# Nanobody design against a YqcC-like domain-containing protein

The target is a YqcC-like domain-containing protein from Kangiellaceae.

Target sequence: MSSIDWLTKYIEIFDRIEEHMLELELWSESHPGHHKLQSSMPFCVDTLQLEEWLQFVFLPKMREYVEEERLPPGPAQITPIAEETYKDQPELKSLIELLRKFDEISHLSHLH

Starting nanobody, numbered sequentially along the chain: EVQLVESGGGLVQAGGSLRLSCVASGITLSNNLMAWYRQPPGNERDWVATIVGSLTTYADSVKGRFTVSRDNAKNTLYLQMNSLEPEDTATYYCWDFLSNIWGQGTLVTVSS

Predicted complex (target, then binder):
């Protein structure tokens, strides 16, 4: 599979993740604060929620790779964190499944 | 220039403990997705643990025995390994997802 084919798969999954986060009301209208993204504090006082990380760190950086026609780094393993974080929220299973598809794409694109 | 340097590996008897360190330079570790992987002799690199912000997840084979943590003030990622088994013998690597930088690894040998 060519690099263009992988980039297309990545673009599609990033769009689906954003769309689902909007539908699930996980997409914030406000920024969590610059210091939370670049924290120097001890790890227990200095957290992003997973949905904040997805919105403000993951998706922007992943889209930057694709815009530069570069494959995102991998192999990624985001699904276990999503499953643990959202284990008691069955409405979020569709988002977990999208992150599983991202992990699958990440692993397959890095086999070669 | 970005570097990740692992240390703390060595020879330990089964049932023992080790703490691995991964010191980053040229990049700030706070709130990034960081992971530990391991490569057993003659095998592929396997995922061990992931941290993003304060959230952590583990491979089933190490759950309850390994703990990943991050000290943002020291720009260091840790892996505390307890109740070590011979099957944990591997070269352990830290990895930064967004920059796709790997360390050179630190060897852990667990004798029976």
């Amino acid at each position: 599979m060519s690099s263009i084919d992988w980039l297309t798969k990545y673009i599609e999954i990033f769009d689906r993740i954003e769309e689902h986060m909007l539908e699930l009301e996980l997409w914030s209208e406000s920024h969590p604060g610059h210091h939370k993204l670049q924290s120097s504090m001890p790890f227990c006082v200095d957290t992003l929620q997973l949905e904040e990380w997805l919105q403000f760190v993951f998706l922007p950086k992943m889209r930057e790779y694709v815009e530069e026609e570069r494959l995102p780094p991998g192999p990624a393993q985001i699904t276990p964190i999503a499953e643990e974080t959202y284990k008691d929220q069955p409405e979020l299973k569709s988002l977990i499944e999208l992150l599983r598809k991202f992990d699958e794409i990440s692993h397959l694109s890095h086999l070669h | 220039e970005v570097q990740l340097v692992e240390s703390g590996g060595g020879l330990v008897q089964a049932g023992g403990s080790l703490r691995l360190s991964c010191v980053a330079s040229g990049i700030t570790l706070s709130n990034n997705l960081m992971a530990w992987y391991r490569q057993p002799p003659g095998n592929e690199r396997d995922w061990v643990a992931t941290i993003v912000g304060s959230l952590t997840t583990y491979a089933d084979s190490v759950k309850g025995r390994f703990t990943v943590s991050r000290d943002n003030a020291k720009n260091t990622l840790y892996l505390q390994m307890n109740s070590l088994e011979p099957e944990d013998t591997a070269t352990y690597y830290c990895w930064d997802f967004l920059s796709n930088i790997w360390g050179q690894g630190t060897l852990v040998t667990v004798s029976s």

Every structure and outcome here is a computed prediction, with no measured affinity behind it.

## CDR1 and CDR2 around target Trp53 and Ile81

What does N32T+I51Y+V52I do to the starting nanobody?

Predicted affinity decreases, so the starting design remains the template, the best design so far and the basis of the next mutant. Binder Ile52 meets target Trp53 and Ile81 as valine does, Thr32 grazes Trp53, and Tyr51 makes no lasting contact. Nearby, binder Asn31 loses target Leu48. That loss may matter, but no single replacement can be blamed.

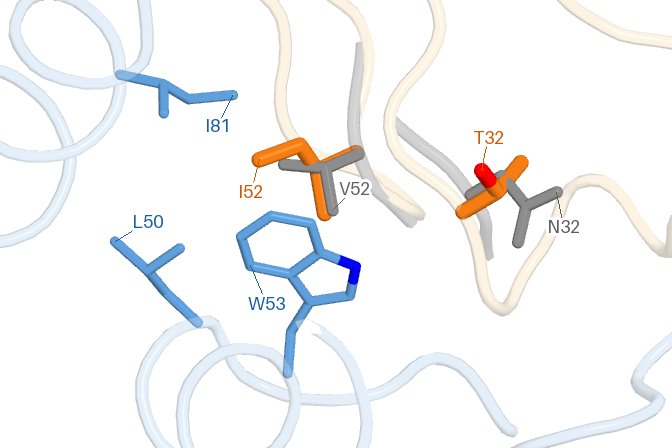
V52I and N32T beside target Leu50, Trp53 and Ile81, with old side chains in gray, new ones in orange and target residues in blue. These views use one predicted model apiece and draw its polar contacts as dashes; the text follows the consensus of the predictions, so the two can differ.

How does L55K fare in CDR2?

It is predicted to be strongly deleterious. Binder Leu55 lies against target Leu50 and Ile81, whereas the lysine mutant cannot be placed reliably on the target. Lysine may be a poor substitute for a branched hydrocarbon between these nonpolar neighbors, although this does not show that charge itself is the obstacle.

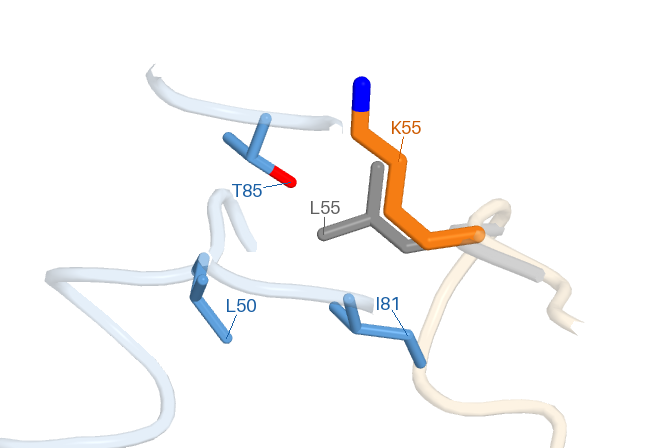
L55K with target Leu50, Ile81 and Thr85.

What follows from I51T alone?

Predicted affinity increases, and this mutant becomes the template. Neither isoleucine nor threonine at binder position 51 holds a contact with the target. Next door, however, binder Thr50 gains a hydrogen bond to the backbone of target Gln77, while binder Leu55 loses target Leu50. The benefit seems indirect, perhaps a small shift in how CDR2 sits.

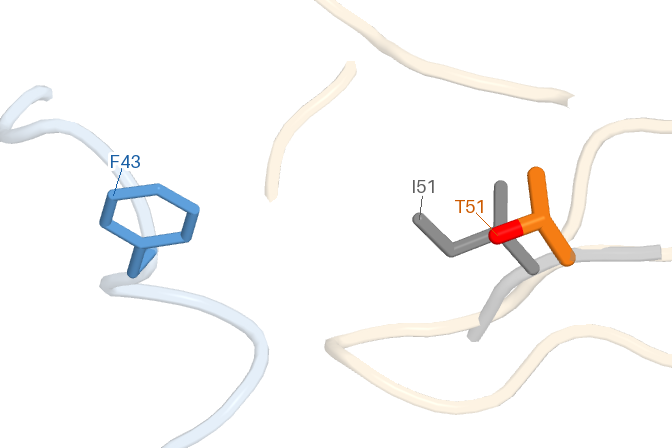
I51T shown with target Phe43.

What happens with L33E in CDR1?

This replacement is expected to hurt badly. Binder Leu33 rests against target Trp53 and Ile78, and with glutamate no dependable binding arrangement emerges. Burying a carboxylate against aromatic and aliphatic groups strips away its water without offering a polar partner, which is the likely cost.

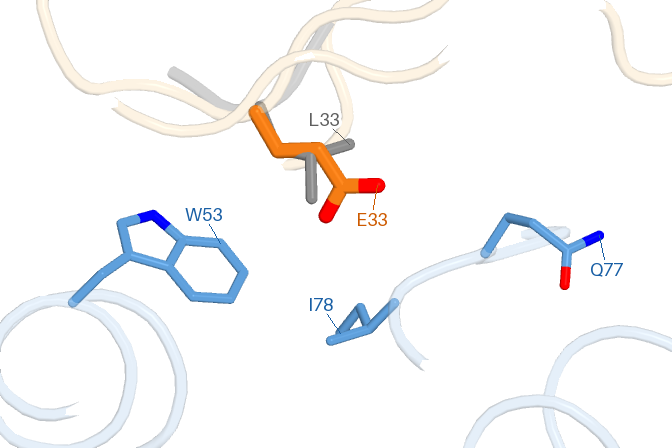
L33E near target Trp53, Gln77 and Ile78.

How does L29D+N31M+T50A compare with the template?

Predicted affinity decreases sharply. Binder position 29 has no stable contact before or after. At binder position 31, asparagine touches target Val45, while methionine lies against Leu48 and bonds through its backbone to Trp53. Binder Ala50 keeps target Ile81 but lacks the hydroxyl to bond with the Gln77 backbone. Losing that bond is a plausible cause, though this mutant does not isolate it.

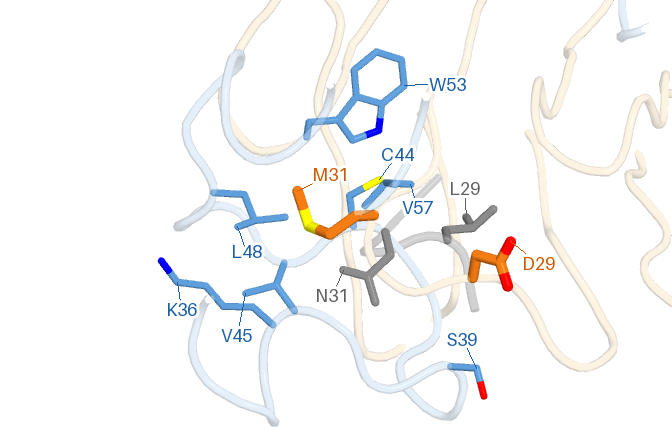
N31M and L29D with target residues including Val45, Leu48 and Trp53.

## CDR3 and CDR1 along the target's helical face

What is the effect of L98G in CDR3?

The prediction is a large decrease in affinity. Binder Leu98 covers target Val57 and Lys61, and its backbone forms a hydrogen bond with Tyr65. The glycine mutant has no well-defined position on the target. Glycine retains the backbone groups, so the likelier problems are the missing nonpolar side chain and a more flexible loop.

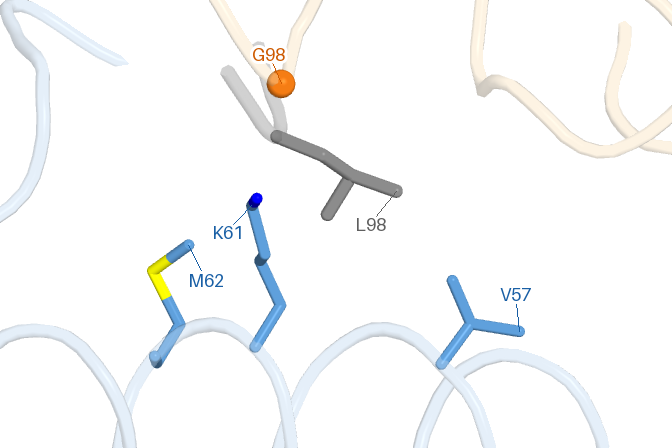
L98G beside target Val57, Lys61 and Met62.

What comes of N31F+L55M+F97V, which spans all three CDRs?

The combination is predicted to be highly deleterious. Binder Phe97 nestles among target Trp53, Phe58, Met62, Pro73, Ala76, Ile78 and Phe102, but valine only brushes Pro73. Binder position 31 trades target Val45 for Leu37, and binder Met55 reaches target Thr85 as well as Ile81. Elsewhere, binder Leu98 exchanges target Val57 for Met62, and binder Thr50 loses its hydrogen bond. An underfilled hydrophobic pocket is a reasonable suspect, but the other replacements may contribute.

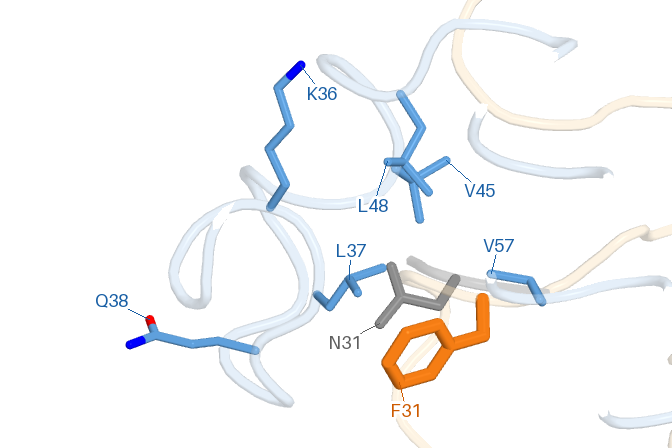
N31F with target residues including Leu37, Val45 and Leu48.

How does the interface respond to L33S?

Predicted affinity decreases, though less than with glutamate. Binder Ser33 still touches target Trp53 but no longer reaches Ile78. Serine is short and polar, and together the two replacements suggest that this site prefers a nonpolar side chain long enough to span both target residues.

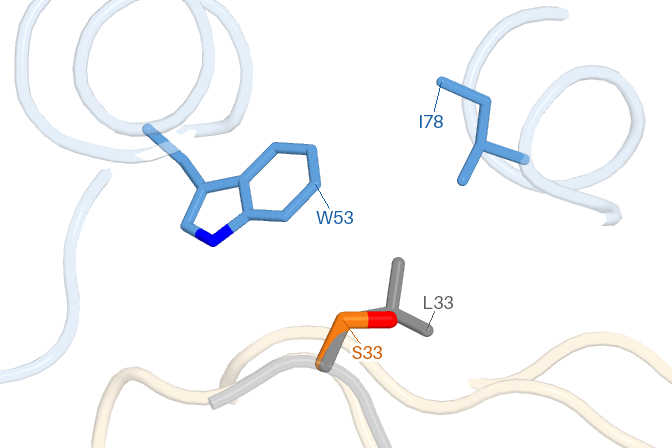
L33S beside target Trp53 and Ile78.

## The CDR2 turn and the target loop around Thr47

What does G53D do at the CDR2 turn?

It is expected to hurt considerably. Binder Gly53 only skims target Asp46, whereas aspartate settles against Thr47, and farther away binder Phe97 loses target Trp53. A side chain here may strain the turn or shift the whole nanobody, so a new local contact can come at a cost elsewhere.

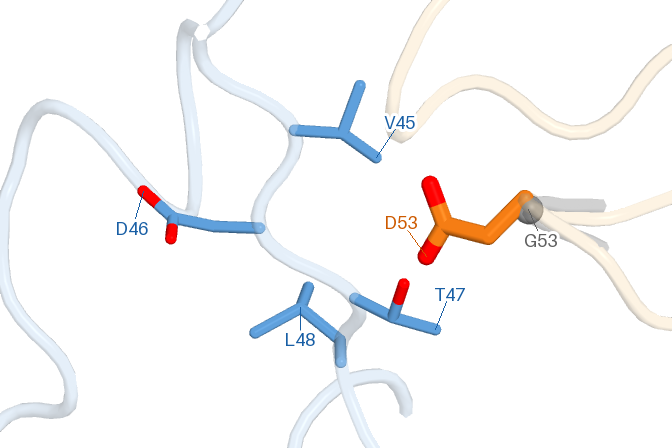
G53D with target Val45, Asp46, Thr47 and Leu48.

Where does S30T+S54D+L55R leave the design?

Predicted affinity increases, and all three replacements join I51T in the template. Binder Arg55 keeps leucine's contact with target Ile81, adds Leu50 and forms a hydrogen bond to the Leu48 backbone. Binder position 30 gives up target Val45, and the faint contact of binder position 54 moves from target Asp46 to Thr47.

Arginine can lay its hydrocarbon stem along nonpolar residues while its tip reaches a backbone carbonyl. That geometry could explain the contrast with lysine, which is also positive. The templates differ, however, and arginine arrives with two other replacements, so the credit belongs to the set.

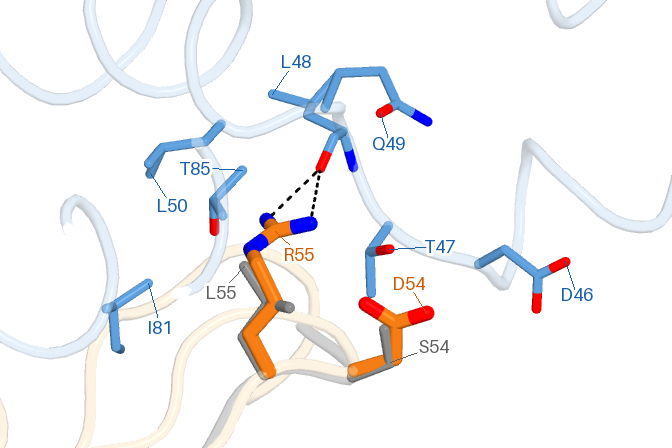
L55R and S54D with target residues including Thr47, Leu48, Leu50 and Ile81.

What is predicted for L33G+G53Y+D54E?

A steep decrease in affinity is predicted, and the complex has no trustworthy arrangement. The mutant removes the binder Leu33 side chain from target Trp53 and Ile78, and enlarges binder residues 53 and 54, which only graze target Thr47 in the template. Earlier mutants cast suspicion on both L33G and G53Y, while the role of D54E is unknown.

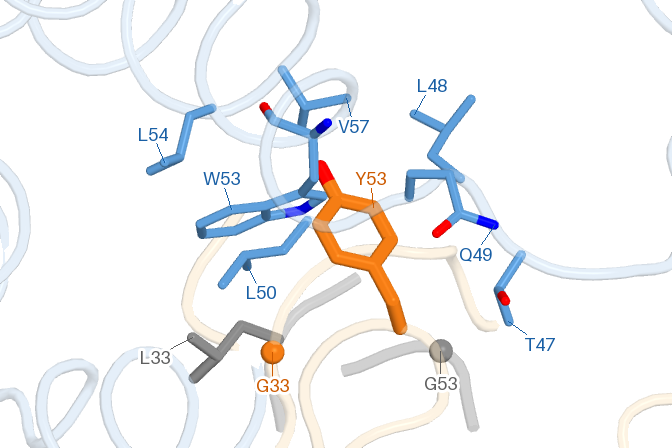
G53Y and L33G laid onto the template's pose, with target residues including Thr47, Leu48 and Trp53.

## CDR2 and CDR3 from the target's loops to its helices

Does T57S change the prediction?

Yes, predicted affinity decreases. Binder Ser57 touches target Pro80 and Ile81 just as threonine does, and binder Arg55 even gains target Thr85, so the contacts do not explain the result. Threonine's extra methyl group may give a closer fit or steady the strand.

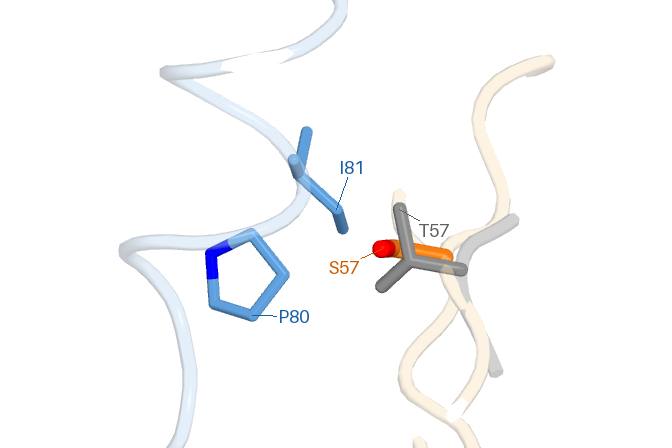
T57S beside target Pro80 and Ile81.

How does G53R fare?

Arginine here is predicted to be strongly deleterious. The light contact of binder Gly53 with target Thr47 gives way to a complex that cannot be modelled with confidence. Since both acidic and basic replacements do poorly, limited space or glycine's unusual backbone freedom is a better explanation than the sign of the charge.

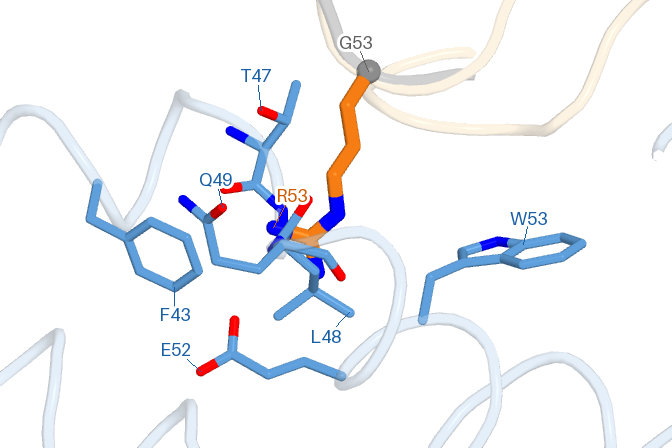
G53R laid onto the template's pose, with target residues including Thr47, Gln49, Glu52 and Trp53.

What does F97W do in the hydrophobic pocket?

Predicted affinity decreases greatly. Binder Trp97 retains most of phenylalanine's partners and adds a hydrogen bond to the backbone of target Gly74, but loses target Trp53. Binder Tyr37 also loses its close fit against target Pro75, binder Trp47 parts from target Pro80, and binder Thr50 no longer bonds to target Gln77. The larger ring probably fits only by displacing the surrounding interface.

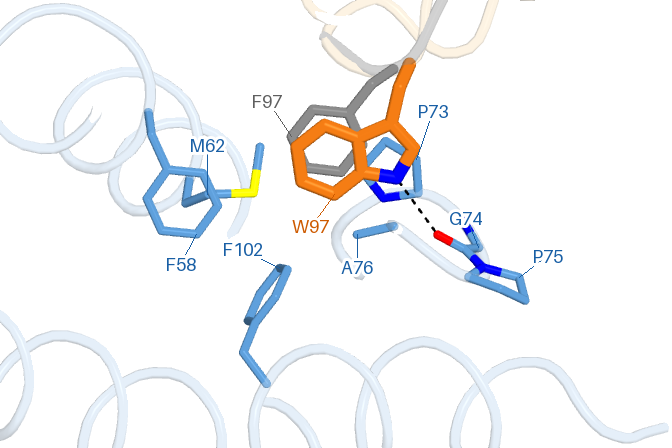
F97W among target Phe58, Met62, Pro73, Gly74, Pro75, Ala76 and Phe102.

What is the outcome of T57D?

It is expected to hurt severely. Binder Thr57 sits against target Pro80 and Ile81, and the aspartate mutant finds no convincing placement. Neither target side chain can compensate a charge. Taken with the serine mutant, this suggests that the nonpolar part of threonine matters.

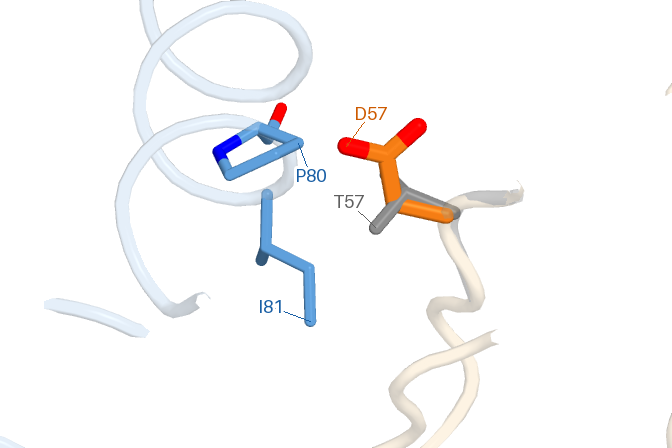
T57D laid onto the template's pose beside target Pro80 and Ile81.

What difference does V52L make?

The replacement is predicted to be beneficial and is carried into the template. Binder Leu52 keeps target Trp53 but gives up valine's contact with Ile81. Binder Asn31 gains a hydrogen bond to the backbone of target Asp46, while binder Arg55 loses target Leu50.

Leucine branches farther from the backbone than valine or isoleucine and may sit better against the tryptophan ring. This is tentative, since contacts are both gained and lost, and isoleucine appears only in a combined mutant.

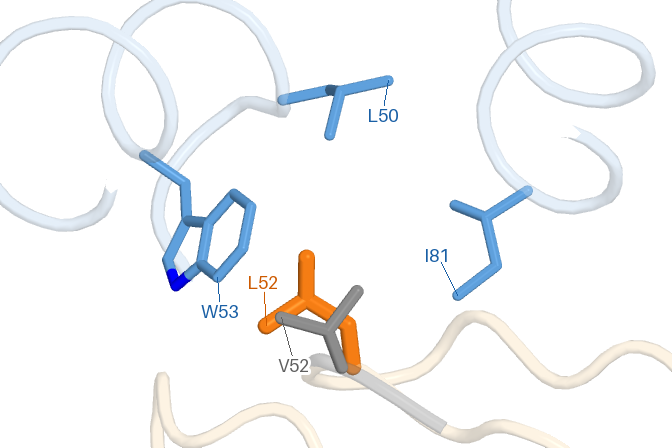
V52L with target Leu50, Trp53 and Ile81.

## The pocket around CDR3 and the edge of CDR1

How does T30A+F97M+S99Y compare with this template?

Predicted affinity decreases. Binder Met97 keeps target Trp53, Phe58, Pro73 and Ile78 but loses Met62, Ala76 and Phe102. Binder Tyr99 preserves serine's backbone bond to target Tyr65 and adds contact with Lys61, and binder Trp102 gains target Pro75. In CDR1, position 30 no longer grazes target Asp46, and Asn31 loses its bonds to the target backbone at Asp46 and Leu48. The losses in either loop could outweigh the gains.

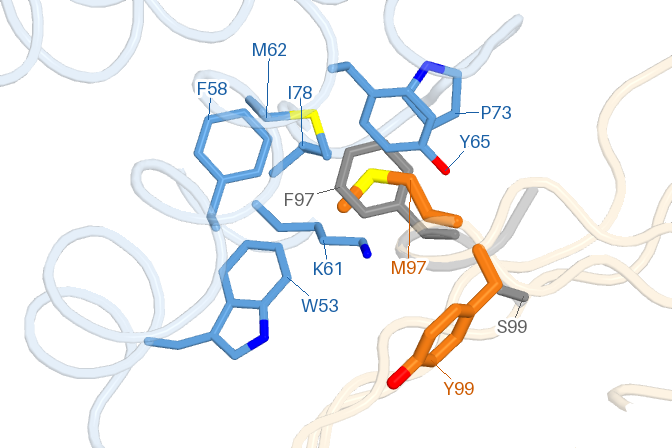
F97M and S99Y with target residues including Trp53, Phe58, Lys61 and Tyr65.

What about F97L on its own?

It is predicted to be about neutral, and the template keeps phenylalanine. Binder Leu97 retains only target Trp53, Phe58 and Pro73. Target Pro75 exchanges binder Trp95 for Trp102, and binder Asn31 loses its bond to target Asp46. The contacts do not explain why so little changes. Apparently neither an aromatic ring nor contact with the entire pocket is essential, which cautions against blaming methionine alone in the previous mutant.

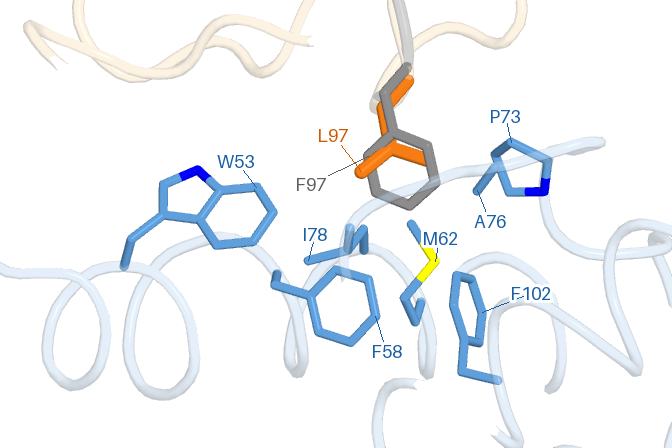
F97L among target Trp53, Phe58, Met62, Pro73, Ala76, Ile78 and Phe102.

What effect does T28L have in CDR1?

Predicted affinity is essentially unchanged, and the replacement is not kept. Binder Thr28 has no persistent contact, and leucine merely brushes target Gln38 and Ser39. A glancing encounter with polar residues probably buries too little nonpolar surface to matter.

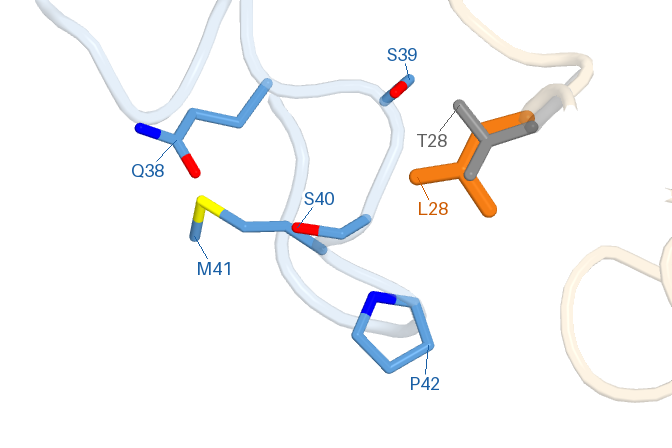
T28L near target Gln38, Ser39, Ser40, Met41 and Pro42.

## The whole interface

The best design carries S30T+I51T+V52L+S54D+L55R. Its predicted affinity is far higher than that of the starting nanobody, and its interface is modelled with confidence.

Final sequence: EVQLVESGGGLVQAGGSLRLSCVASGITLTNNLMAWYRQPPGNERDWVATTLGDRTTYADSVKGRFTVSRDNAKNTLYLQMNSLEPEDTATYYCWDFLSNIWGQGTLVTVSS

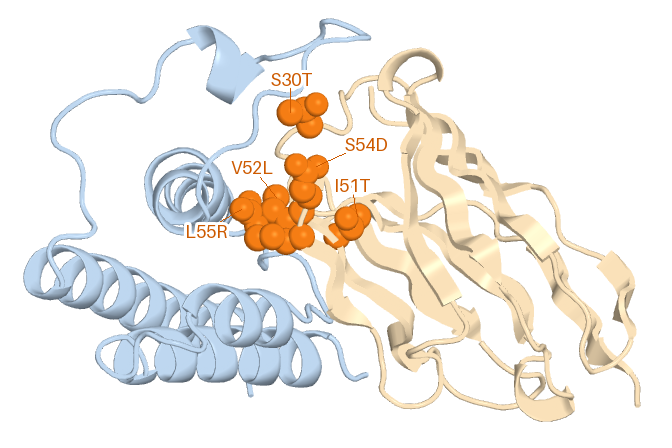
The whole final complex, with the target in pale blue, the binder in pale orange and side chains that differ from the start as orange spheres.

The predictions favor a binder that covers the target's hydrophobic face with nonpolar side chains of suitable size. Binder Leu33 and Leu52 meet target Trp53, and binder Leu98 covers target Val57 and Lys61. Phenylalanine or leucine at binder position 97 occupies the pocket around target Phe58. Binder Tyr37, Trp47, Trp95 and Asn100 line the target stretch from Pro73 to Pro80, although no mutant tests them.

Around this core, the favored design forms hydrogen bonds to the target backbone through binder Asn31, Thr50 and Arg55, with the arginine supported only in combination with Thr30 and Asp54. Threonine is preferred at binder position 57, against target Pro80 and Ile81, and at binder position 51, where it seems to act indirectly.

On the binder, the predictions argue against polar or charged residues at 33, serine or aspartate at 57, lysine at 55, tryptophan at 97 and glycine at 98. They favor keeping glycine at 53, and judging any new contact by what it disturbs in the rest of the interface.